# Tuning an antibody against an Enterococcus DUF1801 protein

The target, a DUF1801 domain-containing protein from Enterococcus: MLKTDIQTFYPTYSALEKQKLTELQKLIHKIAEESQIEIVESTKWGQLSFATPNGTPLRIDRFSDTRIALFVHCQTHLIEDWRSLFSDTLNFSKNRAILFELDEPIPEEPLKICIDQAFNYHSKEKKG

The starting antibody Fv: VH: QVQLVQSGAEVKKPGASVKLSCKASGYTFTDLPMNWVRQAPGQGLEWIGRIDPGFDLTSYAQKFQGRATLTADESTSTAYMELSSLRSEDTAVYFCAREALLDGHDVIAYWGQGTLVTVSS VL: DIQMTQSPSSLSASVGDRVTITCRASQSVGDELNWYQQKPGKAPKLLIYAASSLHSGVPSRFSGSGSGTDFTLTISSLQPEDFATYYCQQTDLLPATFGQGTKVEIK

Predicted starting complex, target first:
């Protein structure tokens, strides 16, 4: 169930930006449901944030006039790992973002792998 | 060790512009956003805006939209704030302040020493 | 914009007193609420983040509580170095507004 209405949360964004952010929001929830992971939406610094019990937070927002992004924290190694796996299907920026063109479909299959890894980022840490 | 070293005090006339600098060291400059906050004499803290230097993404308080410009120079690890059309009520100490990641929260935790800008006829 | 209203605007207290400062947001900010201490001529210093989490190096006499719209900073036993101005800040939405401040003075 979507907690946040993108239309009212990002009111000054273009219709296409809002539509694309809504698609991404829905996909994040779909992946969480398929993996039976509880997800919590919140606001942080004016950005929509997604938290899971054992994961690293994800954020979605506008990136440029032609792109939106899914952001992860710079202290993870996730973007580096994902770039090595999906460089021909996903676009990345720095160590912090996956980029999506407004006029292209979101590639769901590679993104599902990425988001599942973010949801479980801390699950594989073992106590010494 | 994180350090934010700000440029020196400025005296300006109404209508002028000022550009302040904040040189960062002790971390990777493009990893974390920089905030600008001001404090008029005897007054509280007022948030001006935020720049993410890794992406050149800026956000401004409505009051400063159109007058404040935040920029960053990655090659020198320096953030800048320019404020135009200065008025006497812009007299304040201007701080740069960097965020830290604390338990999944982005929190302003490191402050520069502040730069006094005085606007008088 | 989310308005942050602190109460009281100033107070006078003695060493050893329990001091309580409140901060009210004009709409829910969840736990995105920080507290800062500022002494004259100095930059602010982070005390509490995420409403109730004590920042490293801050004495345990400081505590924060609340969520949503109503938040409290408590100093359990005021010390001479605690005479300062205290600010709350929300970081839920932009602009990331500060409260007006609460000045704690020696009685």
């Amino acid at each position: 169930m979507l907690k946040t209405d993108i239309q009212t949360f990002y009111p000054t964004y273009s219709a296409l930006e809002k539509q694309k952010l809504t698609e991404l929001q829905k996909l994040i929830h779909k992946i969480a449901e398929e993996s039976q992971i509880e997800i919590v939406e919140s606001t942080k610094w004016g950005q929509l944030s997604f938290a899971t019990p054992n994961g690293t937070p994800l954020r979605i927002d506008r990136f440029s006039d032609t792109r939106i992004a899914l952001f992860v924290h710079c202290q993870t190694h996730l973007i580096e790992d994902w770039r090595s796996l999906f460089s021909d299907t996903l676009n990345f920026s720095k160590n912090r973002a996956i980029l999506f063109e407004l006029d292209e479909p979101i590639p769901e299959e590679p993104l599902k792998i990425c988001i599942d890894q973010a949801f479980n980022y801390h699950s594989k840490e073992k106590k010494g | 060790q994180v350090q934010l070293v700000q440029s020196g005090a400025e005296v300006k006339k109404p209508g002028a512009s000022v550009k302040l600098s904040c040189k960062a060291s002790g971390y990777t400059f493009t990893d974390l956003p920089m905030n600008w906050v001001r404090q008029a004499p005897g007054q509280g803290l007022e948030w001006i805006g935020r720049i993410d230097p890794g992406f050149d993404l800026t956000s401004y308080a409505q009051k400063f939209q159109g007058r404040a410009t935040l920029t960053a120079d990655e090659s020198t690890s320096t953030a800048y704030m320019e404020l135009s059309s200065l008025r006497s009520e812009d007299t304040a100490v201007y701080f740069c302040a960097r965020e830290a990641l604390l338990d999944g929260h982005d929190v302003i935790a490191y402050w520069g020493q502040g730069t006094l800008v005085t606007v008088s006829s | 914009d989310i308005q942050m209203t602190q109460s009281p605007s100033s107070l006078s207290a003695s060493v050893g007193d329990r001091v309580t400062i409140t901060c009210r947001a004009s709409q829910s900010v969840g736990d995105e609420l920080n507290w800062y201490q500022q002494k004259p001529g100095k930059a602010p210093k982070l005390l509490i983040y995420a409403a109730s989490s004590l920042h490293s190096g801050v004495p345990s006499r400081f505590s924060g509580s609340g969520s949503g719209t109503d938040f409290t900073l408590t100093i359990s036993s005021l010390q001479p170095e605690d005479f300062a101005t205290y600010y709350c800040q929300q970081t839920d939405l932009l602009p990331a507004t500060f409260g007006q401040g609460t000045k704690v003075e020696i009685k």

The site centers on target Trp45, a loop residue surrounded by side chains from both antibody chains. Target Lys44, Arg59, Lys94 and Arg96 offer positive charges, Phe63 and Phe71 form an aromatic patch, and His73, Cys74 and Gln75 face the heavy chain. Numbering is sequential along each chain.

All structures here are predicted, and every verdict on binding is computed from them, not measured. Each mutant is compared with the working design, the best one so far.

## Light-chain D92S

What happens when light-chain Asp92 becomes a neutral serine?

Prediction: The calculation favors the swap, and it joins the working design. Serine gives up aspartate's packing against target Thr43 but keeps the backbone hydrogen bonds to target Trp45 and Gly46. Aspartate had no salt bridge, so shedding an unpaired charge may be what helps.

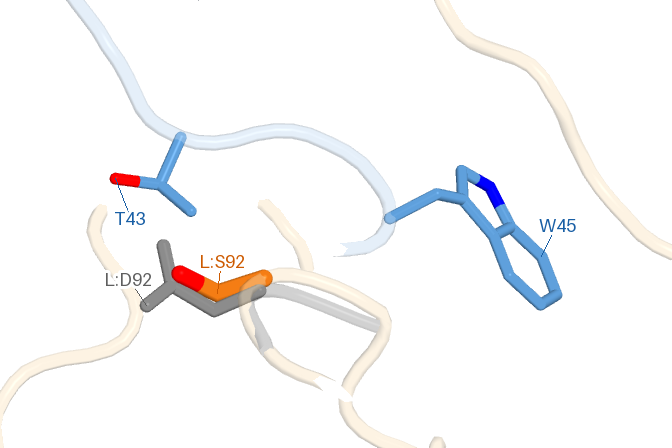
Light-chain D92S beside target Thr43 and Trp45, with the old side chain gray, the new one orange and target residues blue. Only one of the repeated predictions is pictured each time, with dashes for its possible hydrogen bonds; only those that persist from model to model count as bonds in the text.

## Heavy-chain D31E and F55I, light-chain S92P and L94F

How do these swaps across both chains fare together?

Prediction: The mutant is strongly disfavored. Heavy-chain Glu31 loses aspartate's contacts with target Cys74 and Asn95, and Ile55 no longer reaches target Lys94 or Ala97 as phenylalanine did. Light-chain Pro92 drops the backbone hydrogen bond to target Trp45, while Phe94 loses leucine's contact with that ring. Any of these losses could contribute.

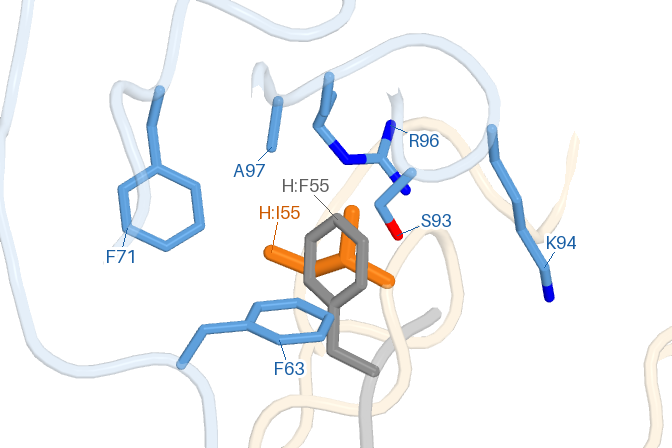
Heavy-chain F55I with target Phe63, Phe71, Ser93, Lys94, Arg96 and Ala97.

## Heavy-chain D52N, E99L, G104I and D106P

What if several heavy-chain acids go and Gly104 becomes isoleucine?

Prediction: The calculation disfavors this combination. Heavy-chain Asn52 reduces the salt bridge with target Arg96 to a hydrogen bond, and Pro106 loses the one with target Arg59. Heavy-chain Leu99 still touches target Trp45, and Ile104 settles against target Pro57. The lost charge pairs are a plausible cause, though no swap is isolated.

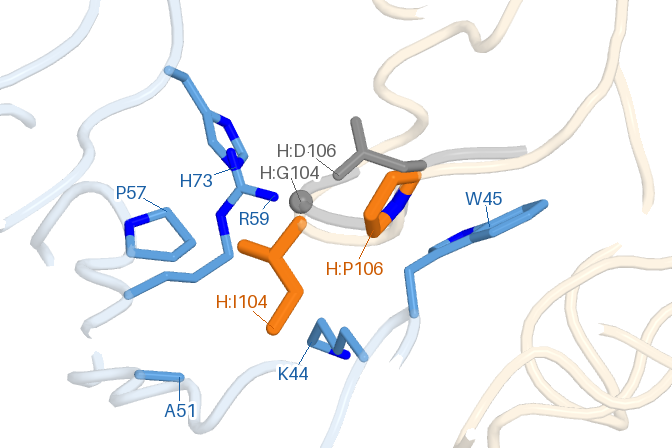
Heavy-chain D106P and G104I with target Lys44, Trp45, Ala51, Pro57, Arg59 and His73.

## Heavy-chain L101F

How does an aromatic ring compare with leucine in CDR-H3?

Prediction: Phenylalanine is favored and carried forward. Both side chains lie against target His73, so the partner is unchanged. A broad, flat ring may simply fit histidine better than a branched chain does.

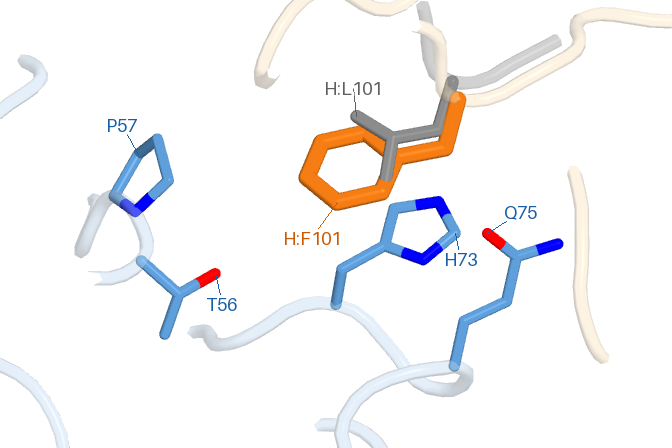
Heavy-chain L101F with target Thr56, Pro57, His73 and Gln75.

## Heavy-chain N35Q

Does a longer amide matter here?

Prediction: The calculation sees little difference, so asparagine stays. Glutamine also touches target Trp45, while heavy-chain Glu99 and Asp106 stop packing against it. Contacts around the ring appear to shift without net gain.

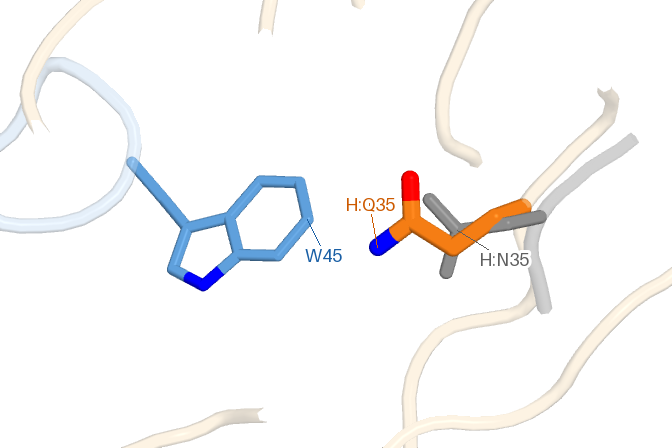
Heavy-chain N35Q beside target Trp45.

## Light-chain E32D

What does shortening this acid do?

Prediction: It is neither favored nor disfavored, and glutamate remains. Either acid forms a salt bridge with target Lys44, and in the mutant light-chain Asp31 joins in. The flexible lysine probably accommodates both lengths.

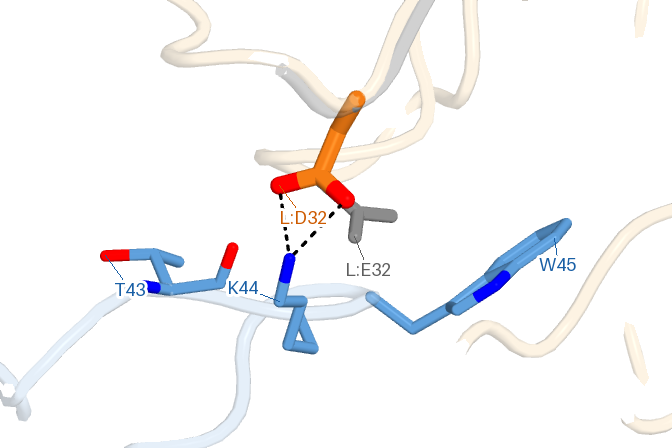
Light-chain E32D with target Thr43, Lys44 and Trp45.

## Heavy-chain L32G

What follows from removing this CDR-H1 side chain?

Prediction: The result is about even, and leucine is retained. It only grazes target His73 and Arg96, and glycine still brushes the latter, so there seems to be little to lose.

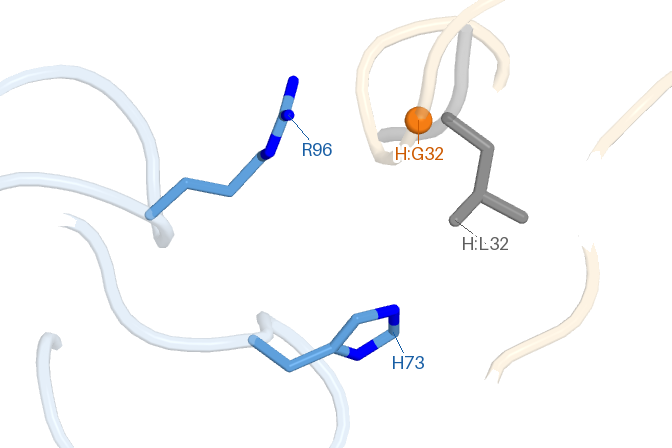
Heavy-chain L32G with target His73 and Arg96.

## Heavy-chain G54D and D106Q, light-chain L94I and A96G

What if one acid is added, another removed, and two light-chain residues reshaped?

Prediction: This mutant is disfavored. Heavy-chain Asp54 gains salt bridges to target Lys94 and Arg96, but Gln106 trades the one with target Arg59 for a hydrogen bond, and Asp31 loses its bonds to target Asn95 and Arg96. Light-chain Ile94 stays against target Trp45, whereas Gly96 hardly reaches it. The new charge pairs apparently cannot offset the combined losses.

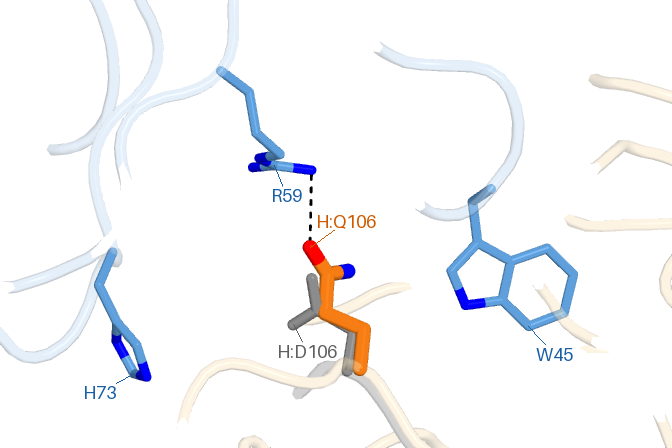
Heavy-chain D106Q with target Trp45, Arg59 and His73.

## Heavy-chain N35H, F55P and L57F, light-chain A96L

How does the interface respond to a CDR-H2 proline and several bulkier residues?

Prediction: The calculation strongly disfavors the mutant and cannot place it reliably, so its contacts are unknown. In the working design, heavy-chain Asn35 and light-chain Ala96 border target Trp45, while heavy-chain Phe55 covers the aromatic patch and Leu57 skims its edge. Crowding the tryptophan or uncovering the patch could be responsible.

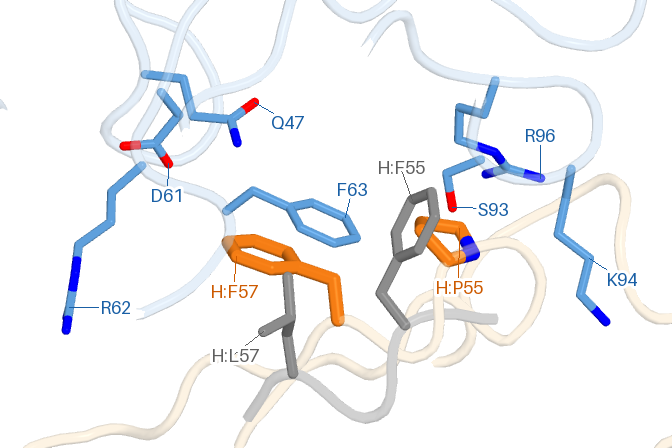
Heavy-chain F55P and L57F with target Gln47, Asp61, Arg62, Phe63, Ser93, Lys94 and Arg96.

## Light-chain T91D

How does an acid fare in place of this CDR-L3 threonine?

Prediction: Aspartate is disfavored. It keeps threonine's contacts with target Trp45 and adds a salt bridge to target Lys44. However, heavy-chain His105 loses its hydrogen bond to that lysine, and heavy-chain Asp106 its packing against the tryptophan. Partly burying a charge beside the ring may cost more than the bridge returns.

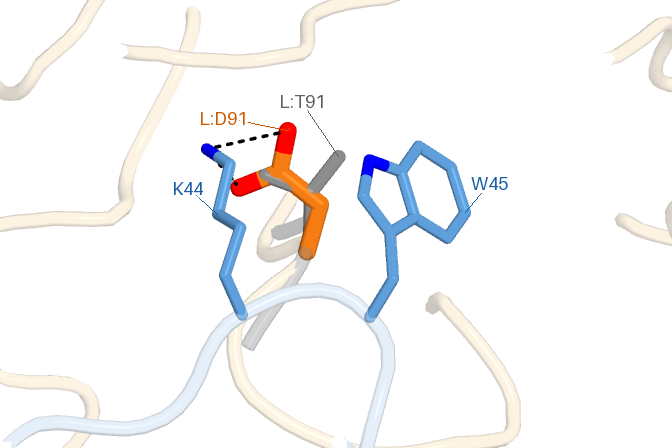
Light-chain T91D with target Lys44 and Trp45.

## Light-chain S92T

Does an extra methyl group make a difference?

Prediction: The two come out roughly level, leaving serine in place. Threonine rests against target Thr43 instead of hydrogen-bonding to its backbone, and the backbone bonds to target Trp45 and Gly46 persist. Either small, neutral alcohol seems to suit.

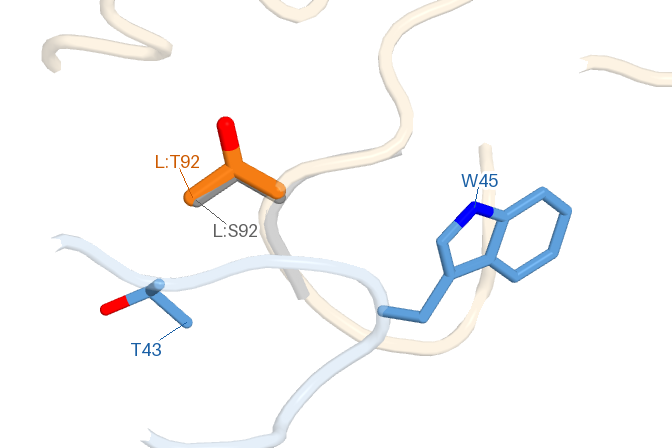
Light-chain S92T with target Thr43 and Trp45.

## Heavy-chain G104Y

What happens when this CDR-H3 glycine becomes tyrosine?

Prediction: The calculation has no real preference, so the swap is not kept. Glycine only skims target Lys44 and Pro57, whereas tyrosine lies against Pro57 and hydrogen-bonds to target His122. Heavy-chain Asp31 meanwhile loses its bonds to target Asn95 and Arg96, perhaps canceling the gain.

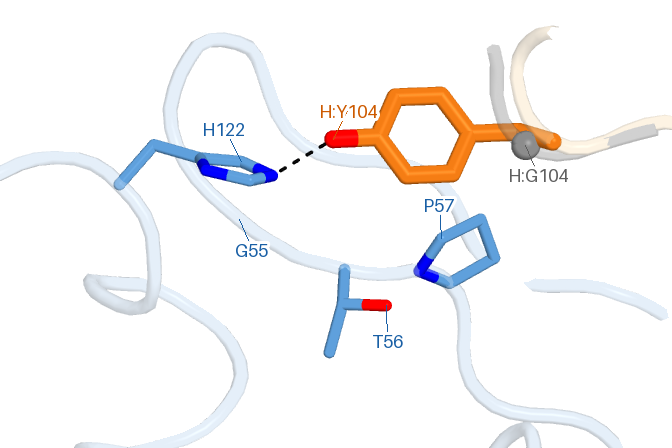
Heavy-chain G104Y with target Gly55, Thr56, Pro57 and His122.

## Light-chain L94K

How does lysine compare with leucine here?

Prediction: Little changes, and leucine stays. Both touch target Trp45, with lysine's long hydrocarbon stem probably standing in for leucine. Heavy-chain Glu74 loses its salt bridge to target Lys94 without an evident net penalty.

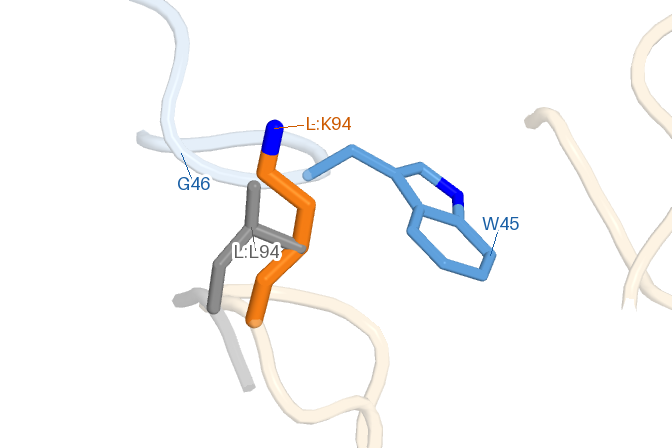
Light-chain L94K with target Trp45 and Gly46.

## Heavy-chain T30A, L32Y, G104D and H105Y

What comes of changing CDR-H1 and CDR-H3 together?

Prediction: The calculation favors this mutant, which becomes the working design. Heavy-chain Tyr32 reaches beyond leucine to cover target His73, Cys74 and Gln75, hydrogen-bonding to the last. Heavy-chain Asp104 meets target Thr56 and Pro57 and hydrogen-bonds to Thr56 and His122. Heavy-chain Ala30 keeps the backbone bond to target Arg96, while Tyr105 loses histidine's bond to target Lys44. Engaging these lightly used surfaces may explain the gain, but the credit belongs to the group.

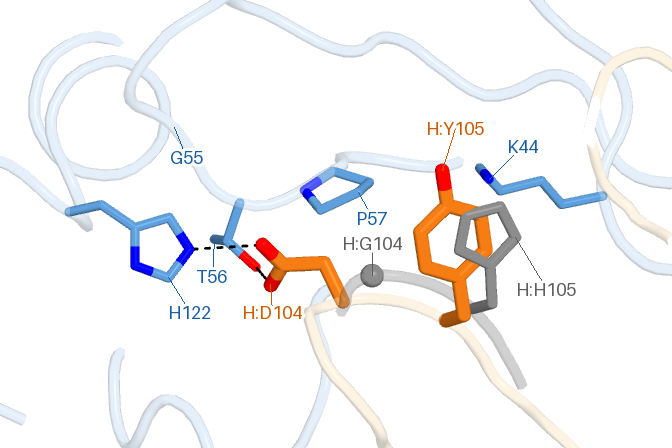
Heavy-chain G104D and H105Y with target Lys44, Gly55, Thr56, Pro57 and His122.

## Heavy-chain R50L

What is the effect of removing this positive charge?

Prediction: Neither version is favored over the other, and arginine remains. Leucine keeps the contact with target Trp45 and removes a like charge near target Arg59. The contacts do not explain why that brings no benefit.

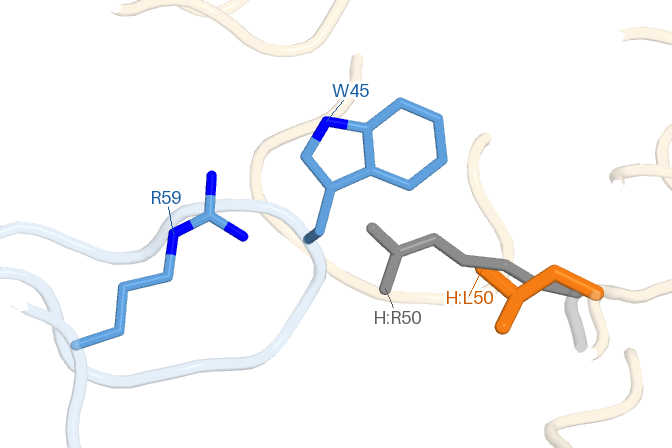
Heavy-chain R50L with target Trp45 and Arg59.

## What the predictions favor

The best design overall carries light-chain D92S and heavy-chain T30A, L32Y, L101F, G104D and H105Y. The calculation favors it by a wide margin over the start and models its interface confidently.

Its sequence: VH: QVQLVQSGAEVKKPGASVKLSCKASGYTFADYPMNWVRQAPGQGLEWIGRIDPGFDLTSYAQKFQGRATLTADESTSTAYMELSSLRSEDTAVYFCAREAFLDDYDVIAYWGQGTLVTVSS VL: DIQMTQSPSSLSASVGDRVTITCRASQSVGDELNWYQQKPGKAPKLLIYAASSLHSGVPSRFSGSGSGTDFTLTISSLQPEDFATYYCQQTSLLPATFGQGTKVEIK

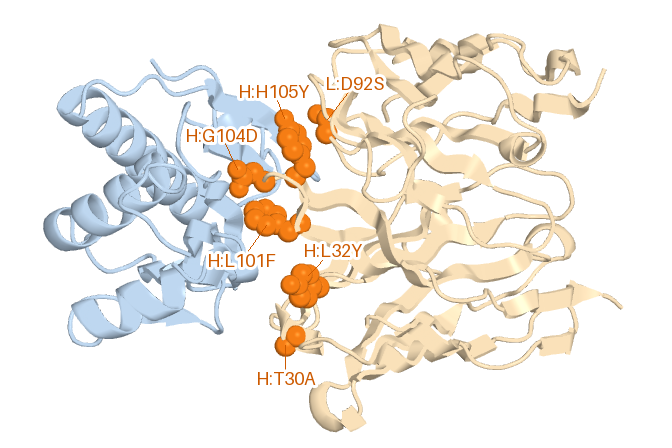
The final complex, with the target pale blue, the antibody pale orange and side chains that differ from the start as orange spheres.

The predictions favor a close fit around target Trp45, held by backbone hydrogen bonds from light-chain Thr91 and Ser92 and heavy-chain Asp106. Light-chain position 92 suits a small neutral side chain, while light-chain 94 and heavy-chain 35 and 50 tolerate some variation.

Heavy-chain aromatics cover the flanks: Phe55 on target Phe63 and Phe71, and Phe101 and Tyr32 around target His73 and Gln75. Heavy-chain Asp104 adds polar contacts to target Thr56 and His122. Acids at heavy-chain 52 and 106 and light-chain 32 pair with target Arg96, Arg59 and Lys44, respectively.

The calculation argues against aspartate at light-chain 91 or 92. Replacing heavy-chain Phe55, Asp52 or Asp106, or putting proline at light-chain 92, also looks risky, although those swaps appear only in combinations. An added salt bridge alone is no guarantee of stronger predicted binding.